# Fitting a nanobody to indole-3-glycerol phosphate synthase

The target was indole-3-glycerol phosphate synthase, an enzyme of tryptophan biosynthesis. The site was a pocket lined with charged side chains and rimmed by loops and helices bearing hydrophobic patches.

Target sequence: MTTILDQIFEEKRRDVNQLKMTLPVDELRKMVKDVPSCGDFKGALAGRECAVIAEVKFRSPSKGPLKKDLDPALIAESYEQNGAAAISVLTDRTFFGGEKLNLNIIRRVVALPLLRKDFILDAWQIYESRMLGADAILLIVAMLGENQLQEYLDLASALGMAALVEVHDRGELERALAAGADIVGINNRDLKTFVTDLNTSLELIGFIPRDRIAVTESGIRSREDIERLMAAGIGAFLIGETLMTAPDIGKKLRELLGNEGVAP

Starting nanobody: EVQLVESGGGLVQPGGSLTLSCAASGFTFSDYIMAWYRQAPGKKRELVAGVASDGFTQYMDSVKGRFTISRDNAKNSVYLQMNSLRAEDTAVYYCAAIDIDDSGFDYWGQGTLVTVSS

Predicted complex (target, then binder):
Amino acid sequence: MTTILDQIFEEKRRDVNQLKMTLPVDELRKMVKDVPSCGDFKGALAGRECAVIAEVKFRSPSKGPLKKDLDPALIAESYEQNGAAAISVLTDRTFFGGEKLNLNIIRRVVALPLLRKDFILDAWQIYESRMLGADAILLIVAMLGENQLQEYLDLASALGMAALVEVHDRGELERALAAGADIVGINNRDLKTFVTDLNTSLELIGFIPRDRIAVTESGIRSREDIERLMAAGIGAFLIGETLMTAPDIGKKLRELLGNEGVAP
Amino acid sequence: EVQLVESGGGLVQPGGSLTLSCAASGFTFSDYIMAWYRQAPGKKRELVAGVASDGFTQYMDSVKGRFTISRDNAKNSVYLQMNSLRAEDTAVYYCAAIDIDDSGFDYWGQGTLVTVSS
């Protein structure tokens, strides 16, 4: 109730409400009718033994290990060329350092499915995501009521988009499954305390039905981490920092995929 | 090069007070949530308090009303005022700079020991 996460949610709500005043949802509904069909985000993850959702993430230009001159398009092309199953694109400027325009830029240069990584708390944002060219959206169970989660899953499906439904504990997992989530993201980072622990994924995977896709988010540093998670039954991984801080992004992605490696 | 340097730890009696300081350099301080964590022997590291760049604060329940976190963006510093200290507050305290999206961009100090003992 009084966490920094709650403050982020309220600031995002205010921003969205202002955007709705300048572009009403009815206009977005009209605009999305003419956009091309979505890429198959779910199929891209399911079709691989080790599926990496590679994240395009910039820290502020004044900030350390990220290469300052990297173009979102060049990063996305490298991810596609080096075996990513999908690309995650940060679009929240204030909290993630992202940019909505990056979805447009990346859409034009790669065929991979695109996940919009943002705080979605209003149906308007789901229509906006479709219009921006996203193939999937992020829904965070901790930020949504039961009815909201169901409504947003149904809307994403009606618009042809997948949803990555992010959970942090068993209670949230049960809510995601009850709402019909096909793709469950286990975030190893506690959003209230910001502590990251890969054991969160190891503990929760046993409660996810085998006909659902489990994605591990946060804290993945190495091929060894991926192999440990794969041994527990997880086949999809959202990875940003480890890729974006590597001297050679393409080489790091191939290493994480085990490109010398063989299917288990 | 990123540095977070904690100071102010030490031995204090139950009911006493202590101020921890953390001096930050090598990154854009105002872009980060600043936080204090603690870890007692054999226990998990836990968030004690956090402060967003706009001054919004968060506290764990057991320290609320006793501890105050603050930041000075001009000095790139974060502080933890600890009052009414208890034996259970004994731990190594870590300063951290937190990136809300990806823990790989988080920065951590080396820690400063606080011992509450008679």

Numbering is sequential along each chain and follows no antibody scheme. Every structure and every judgment about binding here came from computation, not experiment.

In the starting model, the binder's CDR3 loop reached into the pocket, where its Asp99, Asp101 and Asp102 met the target's Lys57. Binder Ile100 lay against target Ile8, Phe95, Phe96 and Phe194, while CDR2 covered the target's N-terminal helix. Each variant was made from the best design so far, called the parent sequence, and compared with it.

## 1. Positions 27 and 56

Swapping phenylalanine 27 to glutamate in CDR1 and phenylalanine 56 to threonine in CDR2 gave a variant that scored about level with the parent sequence. Phe27 had no consistent partner, and glutamate only grazed the target's Arg59. Thr56 held on to target Ile4 and Gln7 but lost the ring's contacts with Thr2 and Thr3, which suggested that those outer contacts were dispensable. Neither swap was kept.

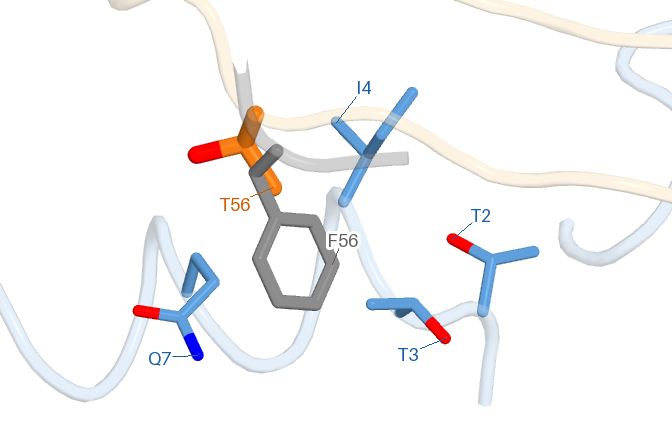
Phenylalanine 56 (old, gray) to threonine (new, orange), with target Thr2, Thr3, Ile4 and Gln7 in blue. In every panel, a dashed line is a polar contact in that particular model; the text goes by what most predictions agree on, which may be fewer bonds.

## 2. Positions 31 and 99

With aspartate 31 to phenylalanine in CDR1 and aspartate 99 to glutamate in CDR3, the variant scored above the parent sequence. Phe31 rested against the target's Arg59, which the aspartate had only brushed. Glu99 retained the salt bridge to target Lys57, lost the one to Arg59 and came near the like charge of Glu241. Nearby, binder Asp102 gained a salt bridge to target Lys117. Aromatic rings often sit well against arginine, so Phe31 may have helped, but the swaps were not tested separately. Both went forward.

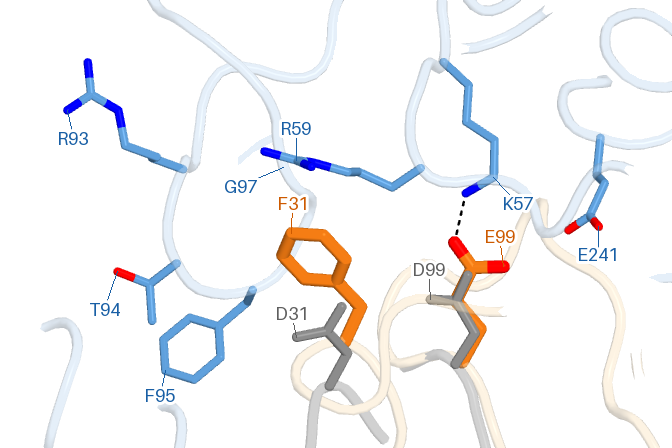
Aspartate 99 to glutamate and aspartate 31 to phenylalanine, with target residues including Lys57, Arg59, Phe95 and Glu241.

## 3. Positions 103 and 105

Two CDR3 swaps, serine 103 to asparagine and phenylalanine 105 to tryptophan, together scored above the parent sequence. In that parent, Ser103 had hydrogen-bonded to the target's Glu55. The longer asparagine bonded instead to the backbone of target Ser218 and touched Leu238, preserving a main-chain bond with Glu241. Trp105 covered target Arg221, Glu241 and Thr242 as phenylalanine had, and added a hydrogen bond to Thr242. Either change could have explained the gain, and both were kept.

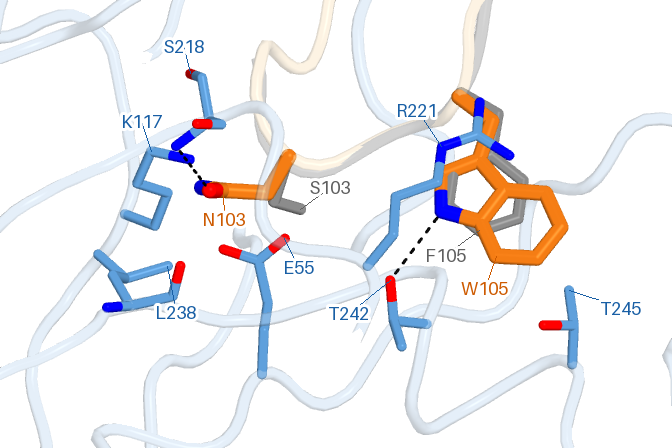
Serine 103 to asparagine and phenylalanine 105 to tryptophan, with target residues including Glu55, Ser218, Arg221, Leu238 and Thr242.

## 4. Position 27

Changing phenylalanine 27 to isoleucine made no appreciable difference. By now this CDR1 residue lay against the target's Pro61, and isoleucine did the same, so the contact apparently had no need of an aromatic ring. Phe27 stayed.

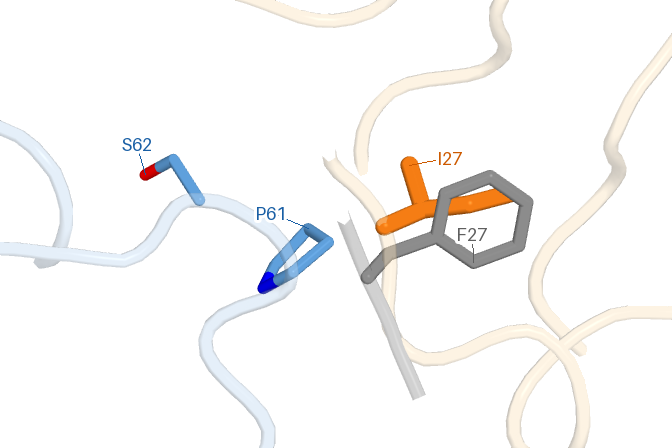
Phenylalanine 27 to isoleucine, with target Pro61 and Ser62.

## 5. Position 103

The swap of asparagine 103 to histidine scored far below the parent sequence. Histidine gave up the bond to the target's Ser218 backbone and settled among Glu55, Lys117, Glu217 and Leu238, hydrogen-bonding to Lys117 and Glu217. Meanwhile, binder Ile100 and Trp105 lost their main-chain bonds to target Arg189 and Glu241, respectively. The ring probably made its new contacts at the cost of unseating the rest of the loop. Asn103 was retained.

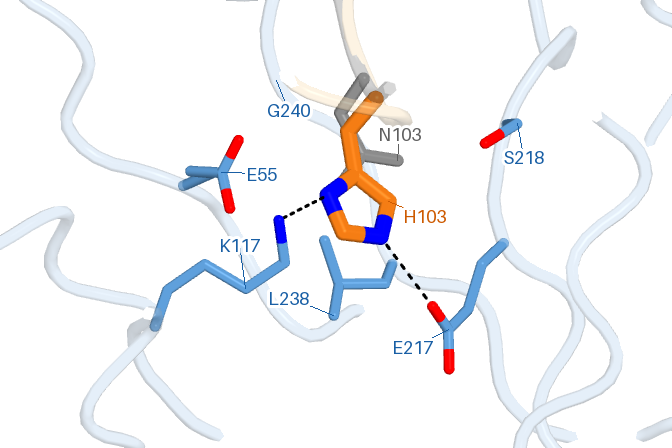
Asparagine 103 to histidine, with target Glu55, Lys117, Glu217, Ser218, Leu238 and Gly240.

## 6. Positions 59 and 99

Tyrosine 59 to tryptophan in CDR2, combined with glutamate 99 to arginine in CDR3, scored far below the parent sequence and was dropped. The complex could not be modelled reliably, leaving no new contacts to interpret. Tyr59 had scarcely reached the target's Met1, whereas Glu99 had paired with Lys57. Placing a positive charge near target Lys57 and Arg189 was the likelier culprit, though the tryptophan could not be cleared.

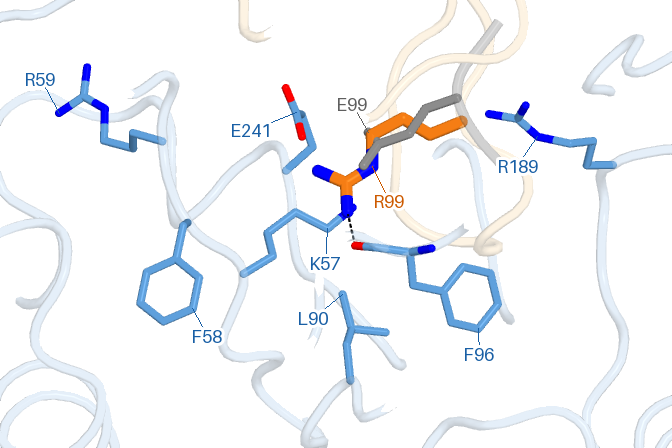
Glutamate 99 to arginine, with target residues including Lys57, Arg59, Arg189 and Glu241.

## 7. Position 105

Returning tryptophan 105 to phenylalanine left the variant roughly even with the parent sequence, which therefore kept its tryptophan. The smaller ring lost the hydrogen bond to the target's Thr242 but still lay against Arg221, Glu241 and Thr242, and also touched Thr245. That bond seemed to be worth little, which pointed to Asn103 as the useful swap in variant 3.

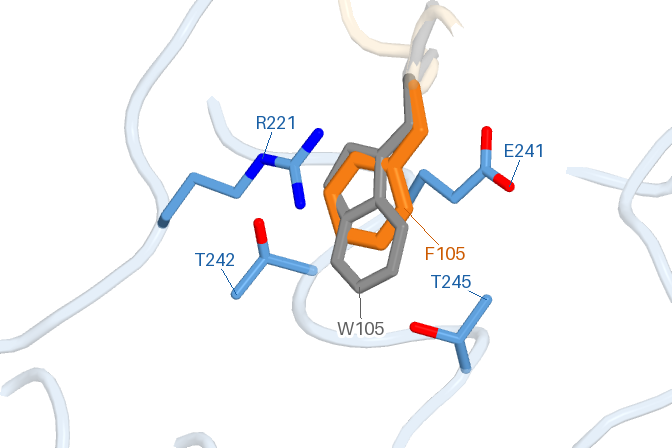
Tryptophan 105 to phenylalanine, with target Arg221, Glu241, Thr242 and Thr245.

## 8. Positions 99, 102 and 105

This CDR3 variant combined glutamate 99 to aspartate, aspartate 102 to asparagine and tryptophan 105 to phenylalanine, and it scored above the parent sequence. Asp102 had formed a salt bridge with the target's Lys117, but close to the negative charges of Glu166 and Glu217. Neutral Asn102, able both to donate and to accept hydrogen bonds, bonded to Lys117, Glu217 and Ser218. Asp99 recovered the salt bridge to target Arg59, and Phe105 maintained the tryptophan's packing.

Since the swap at 105 had been neutral alone, the gain probably came from relieved repulsion at 102, better charge pairing at 99, or both. All three swaps were carried forward.

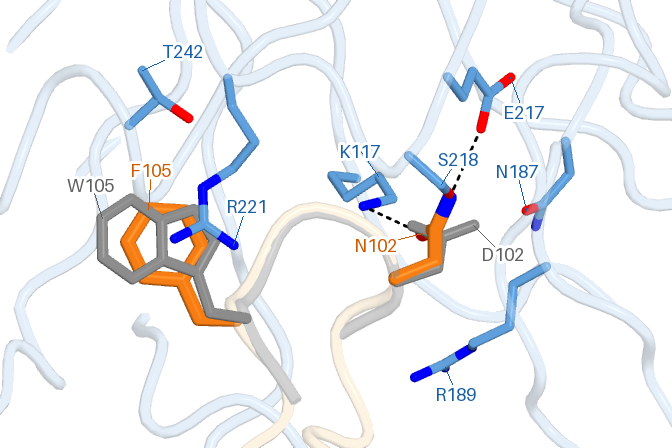
Aspartate 102 to asparagine and tryptophan 105 to phenylalanine, with target residues including Lys117, Glu217, Ser218, Arg221 and Thr242.

## 9. Positions 31 and 33

In CDR1, phenylalanine 31 to glutamine plus isoleucine 33 to phenylalanine scored below the parent sequence. Phe31 had by then spread across the target's Arg59, Thr94, Phe96 and Gly97, whereas glutamine merely skimmed Ser60 and Gly97. Phe33 found the same target partners as isoleucine, Ile4 and Phe194, but binder Gln58 and Leu47 lost their respective packing against them. Lost coverage at 31 and crowding at 33 were both plausible causes. Neither swap was adopted.

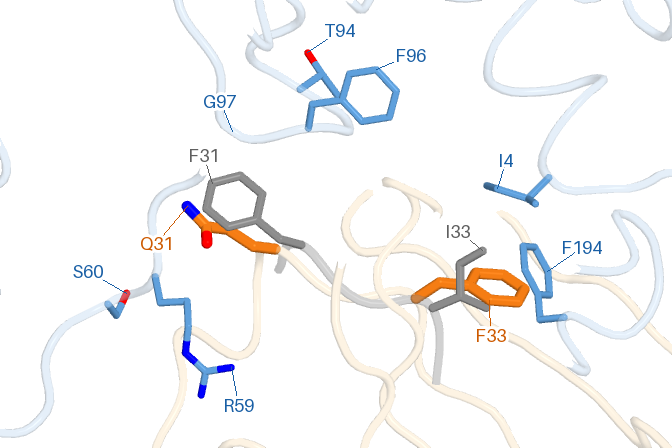
Phenylalanine 31 to glutamine and isoleucine 33 to phenylalanine, with target residues including Ile4, Arg59, Phe96 and Phe194.

## 10. Position 54

A lone CDR2 swap, aspartate 54 to glutamine, scored above the parent sequence and was kept. The aspartate had sat near the target's Glu11, acid beside acid, while glutamine was uncharged and leaned on Phe95. Binder Phe56 also gained contact with target Ile8 and Glu11, and the backbone of binder Thr57 bonded to Gln7. Removing the repulsion seemingly let CDR2 settle against the helix.

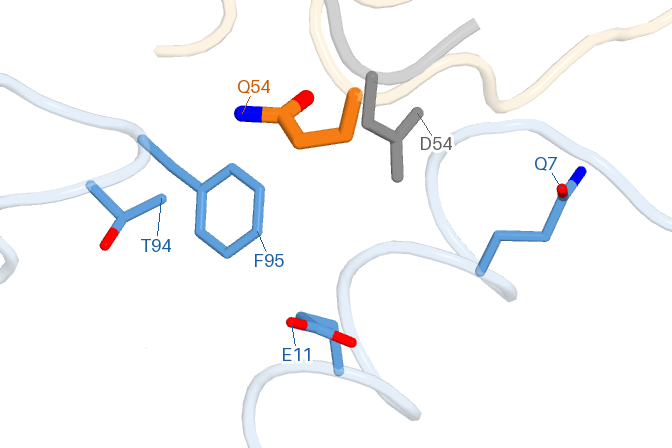
Aspartate 54 to glutamine, with target Gln7, Glu11, Thr94 and Phe95.

## 11. Positions 103 and 105

When asparagine 103 to isoleucine was paired with phenylalanine 105 to glutamine, the variant scored below the parent sequence and was set aside. Ile103 touched the target's Leu238 and Ile239, but it also put a nonpolar group against Glu55 and Glu217, and the bonds to the Ser218 and Glu241 backbones disappeared. Gln105 reached only target Glu241, leaving Arg221 and Thr242. Either the missing hydrogen bonds or the missing ring could have been responsible.

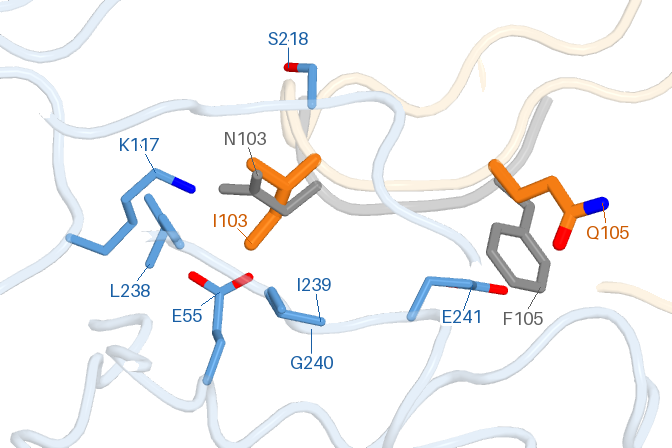
Asparagine 103 to isoleucine and phenylalanine 105 to glutamine, with target residues including Glu55, Ser218, Leu238, Ile239 and Glu241.

## 12. Position 50

Taking glycine 50 to phenylalanine in CDR2 produced a variant that scored below the parent sequence. Glycine had made only glancing contact with the target's Ile4, and the new ring reached Phe194. However, binder Phe56 and Gln58 picked up target Thr2, while the helix contacts that Phe56 and Thr57 had gained in variant 10 vanished. The added bulk appeared to shift CDR2 along the target, and Gly50 remained.

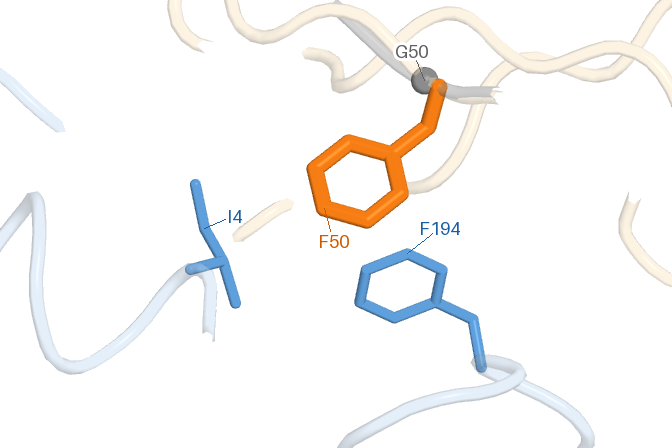
Glycine 50 to phenylalanine, with target Ile4 and Phe194.

## 13. Positions 101 and 105

Aspartate 101 to leucine and phenylalanine 105 to glutamate, both in CDR3, scored far below the parent sequence. Although close to the target's Glu55, Asp101 had formed salt bridges with Lys57 and Lys117. Leucine offered only packing against Phe96 and Phe119, and neighbouring binder Ile100 came away from target Ile8 and Phe95. Glu105 kept contact with target Arg221 alone. The lost salt bridges probably mattered, but their cost could not be separated from that of the lost ring. Both swaps were discarded.

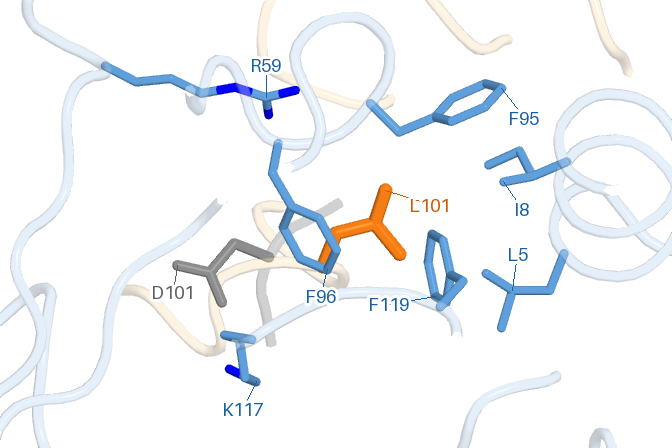
Aspartate 101 to leucine, with target residues including Ile8, Phe95, Phe96, Lys117 and Phe119.

## 14. Positions 33 and 99

The variant carrying isoleucine 33 to valine in CDR1 and aspartate 99 to leucine in CDR3 scored far below the parent sequence and was not kept. The shorter valine still touched the target's Ile4 but no longer reached Phe194. Leu99 preserved the main-chain bond to target Arg189 and lay against Arg59, yet forfeited the salt bridges to Lys57 and Arg59. Together with variant 6, this suggested that position 99 needed an acid, although each variant included another swap.

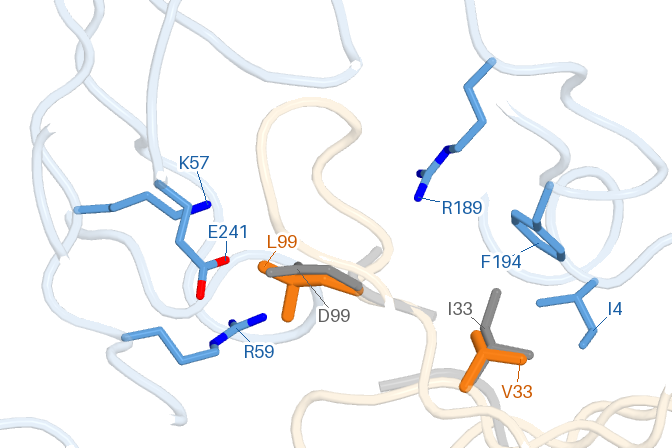
Aspartate 99 to leucine and isoleucine 33 to valine, with target residues including Ile4, Lys57, Arg59, Arg189 and Phe194.

## The resulting design and the target's preferences

Variant 10 was the best overall and scored far above the starting nanobody, with a confidently predicted interface. It differed from the start at Phe31, Gln54, Asn102 and Asn103, positions 99 and 105 having returned to their original residues.

Final sequence: EVQLVESGGGLVQPGGSLTLSCAASGFTFSFYIMAWYRQAPGKKRELVAGVASQGFTQYMDSVKGRFTISRDNAKNSVYLQMNSLRAEDTAVYYCAAIDIDNNGFDYWGQGTLVTVSS

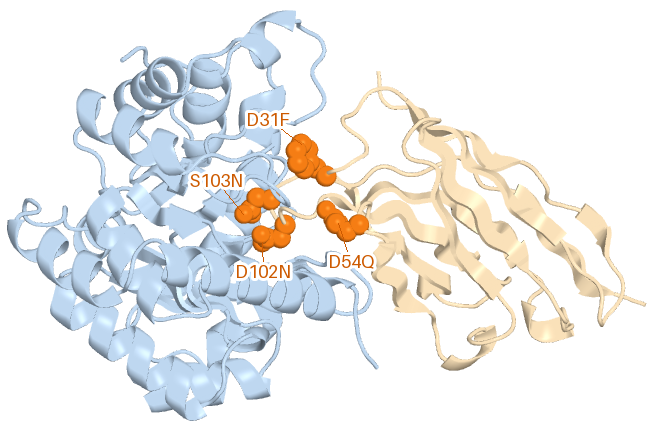
The whole final complex, with the target in pale blue, the binder in pale orange and the side chains that differ from the start as orange spheres.

The predictions favored a CDR3 matched to the pocket's mixed charges. Acids suited binder positions 99 and 101, which between them paired with target Lys57, Arg59 and Lys117. Compact, neutral asparagines suited 102 and 103, where they could hydrogen-bond around target Glu217 and Ser218.

Around the rim, the models favored an aromatic ring at 31 against target Arg59 and the Thr94 to Gly97 loop, and either phenylalanine or tryptophan at 105 against Arg221, Glu241 and Thr242. Neutral glutamine was preferred at 54, while binder Ile33, Phe56 and Ile100 supplied hydrophobic packing along the target's N-terminal helix. Position 27 appeared tolerant.

Single swaps argued against an acid at 54, histidine at 103 and a bulky ring at 50. Paired swaps argued, less directly, against removing the acids at 99 and 101 or the rings at 31 and 105. Added bulk was not predicted to help binding when it cost neighbouring residues their backbone hydrogen bonds to the target.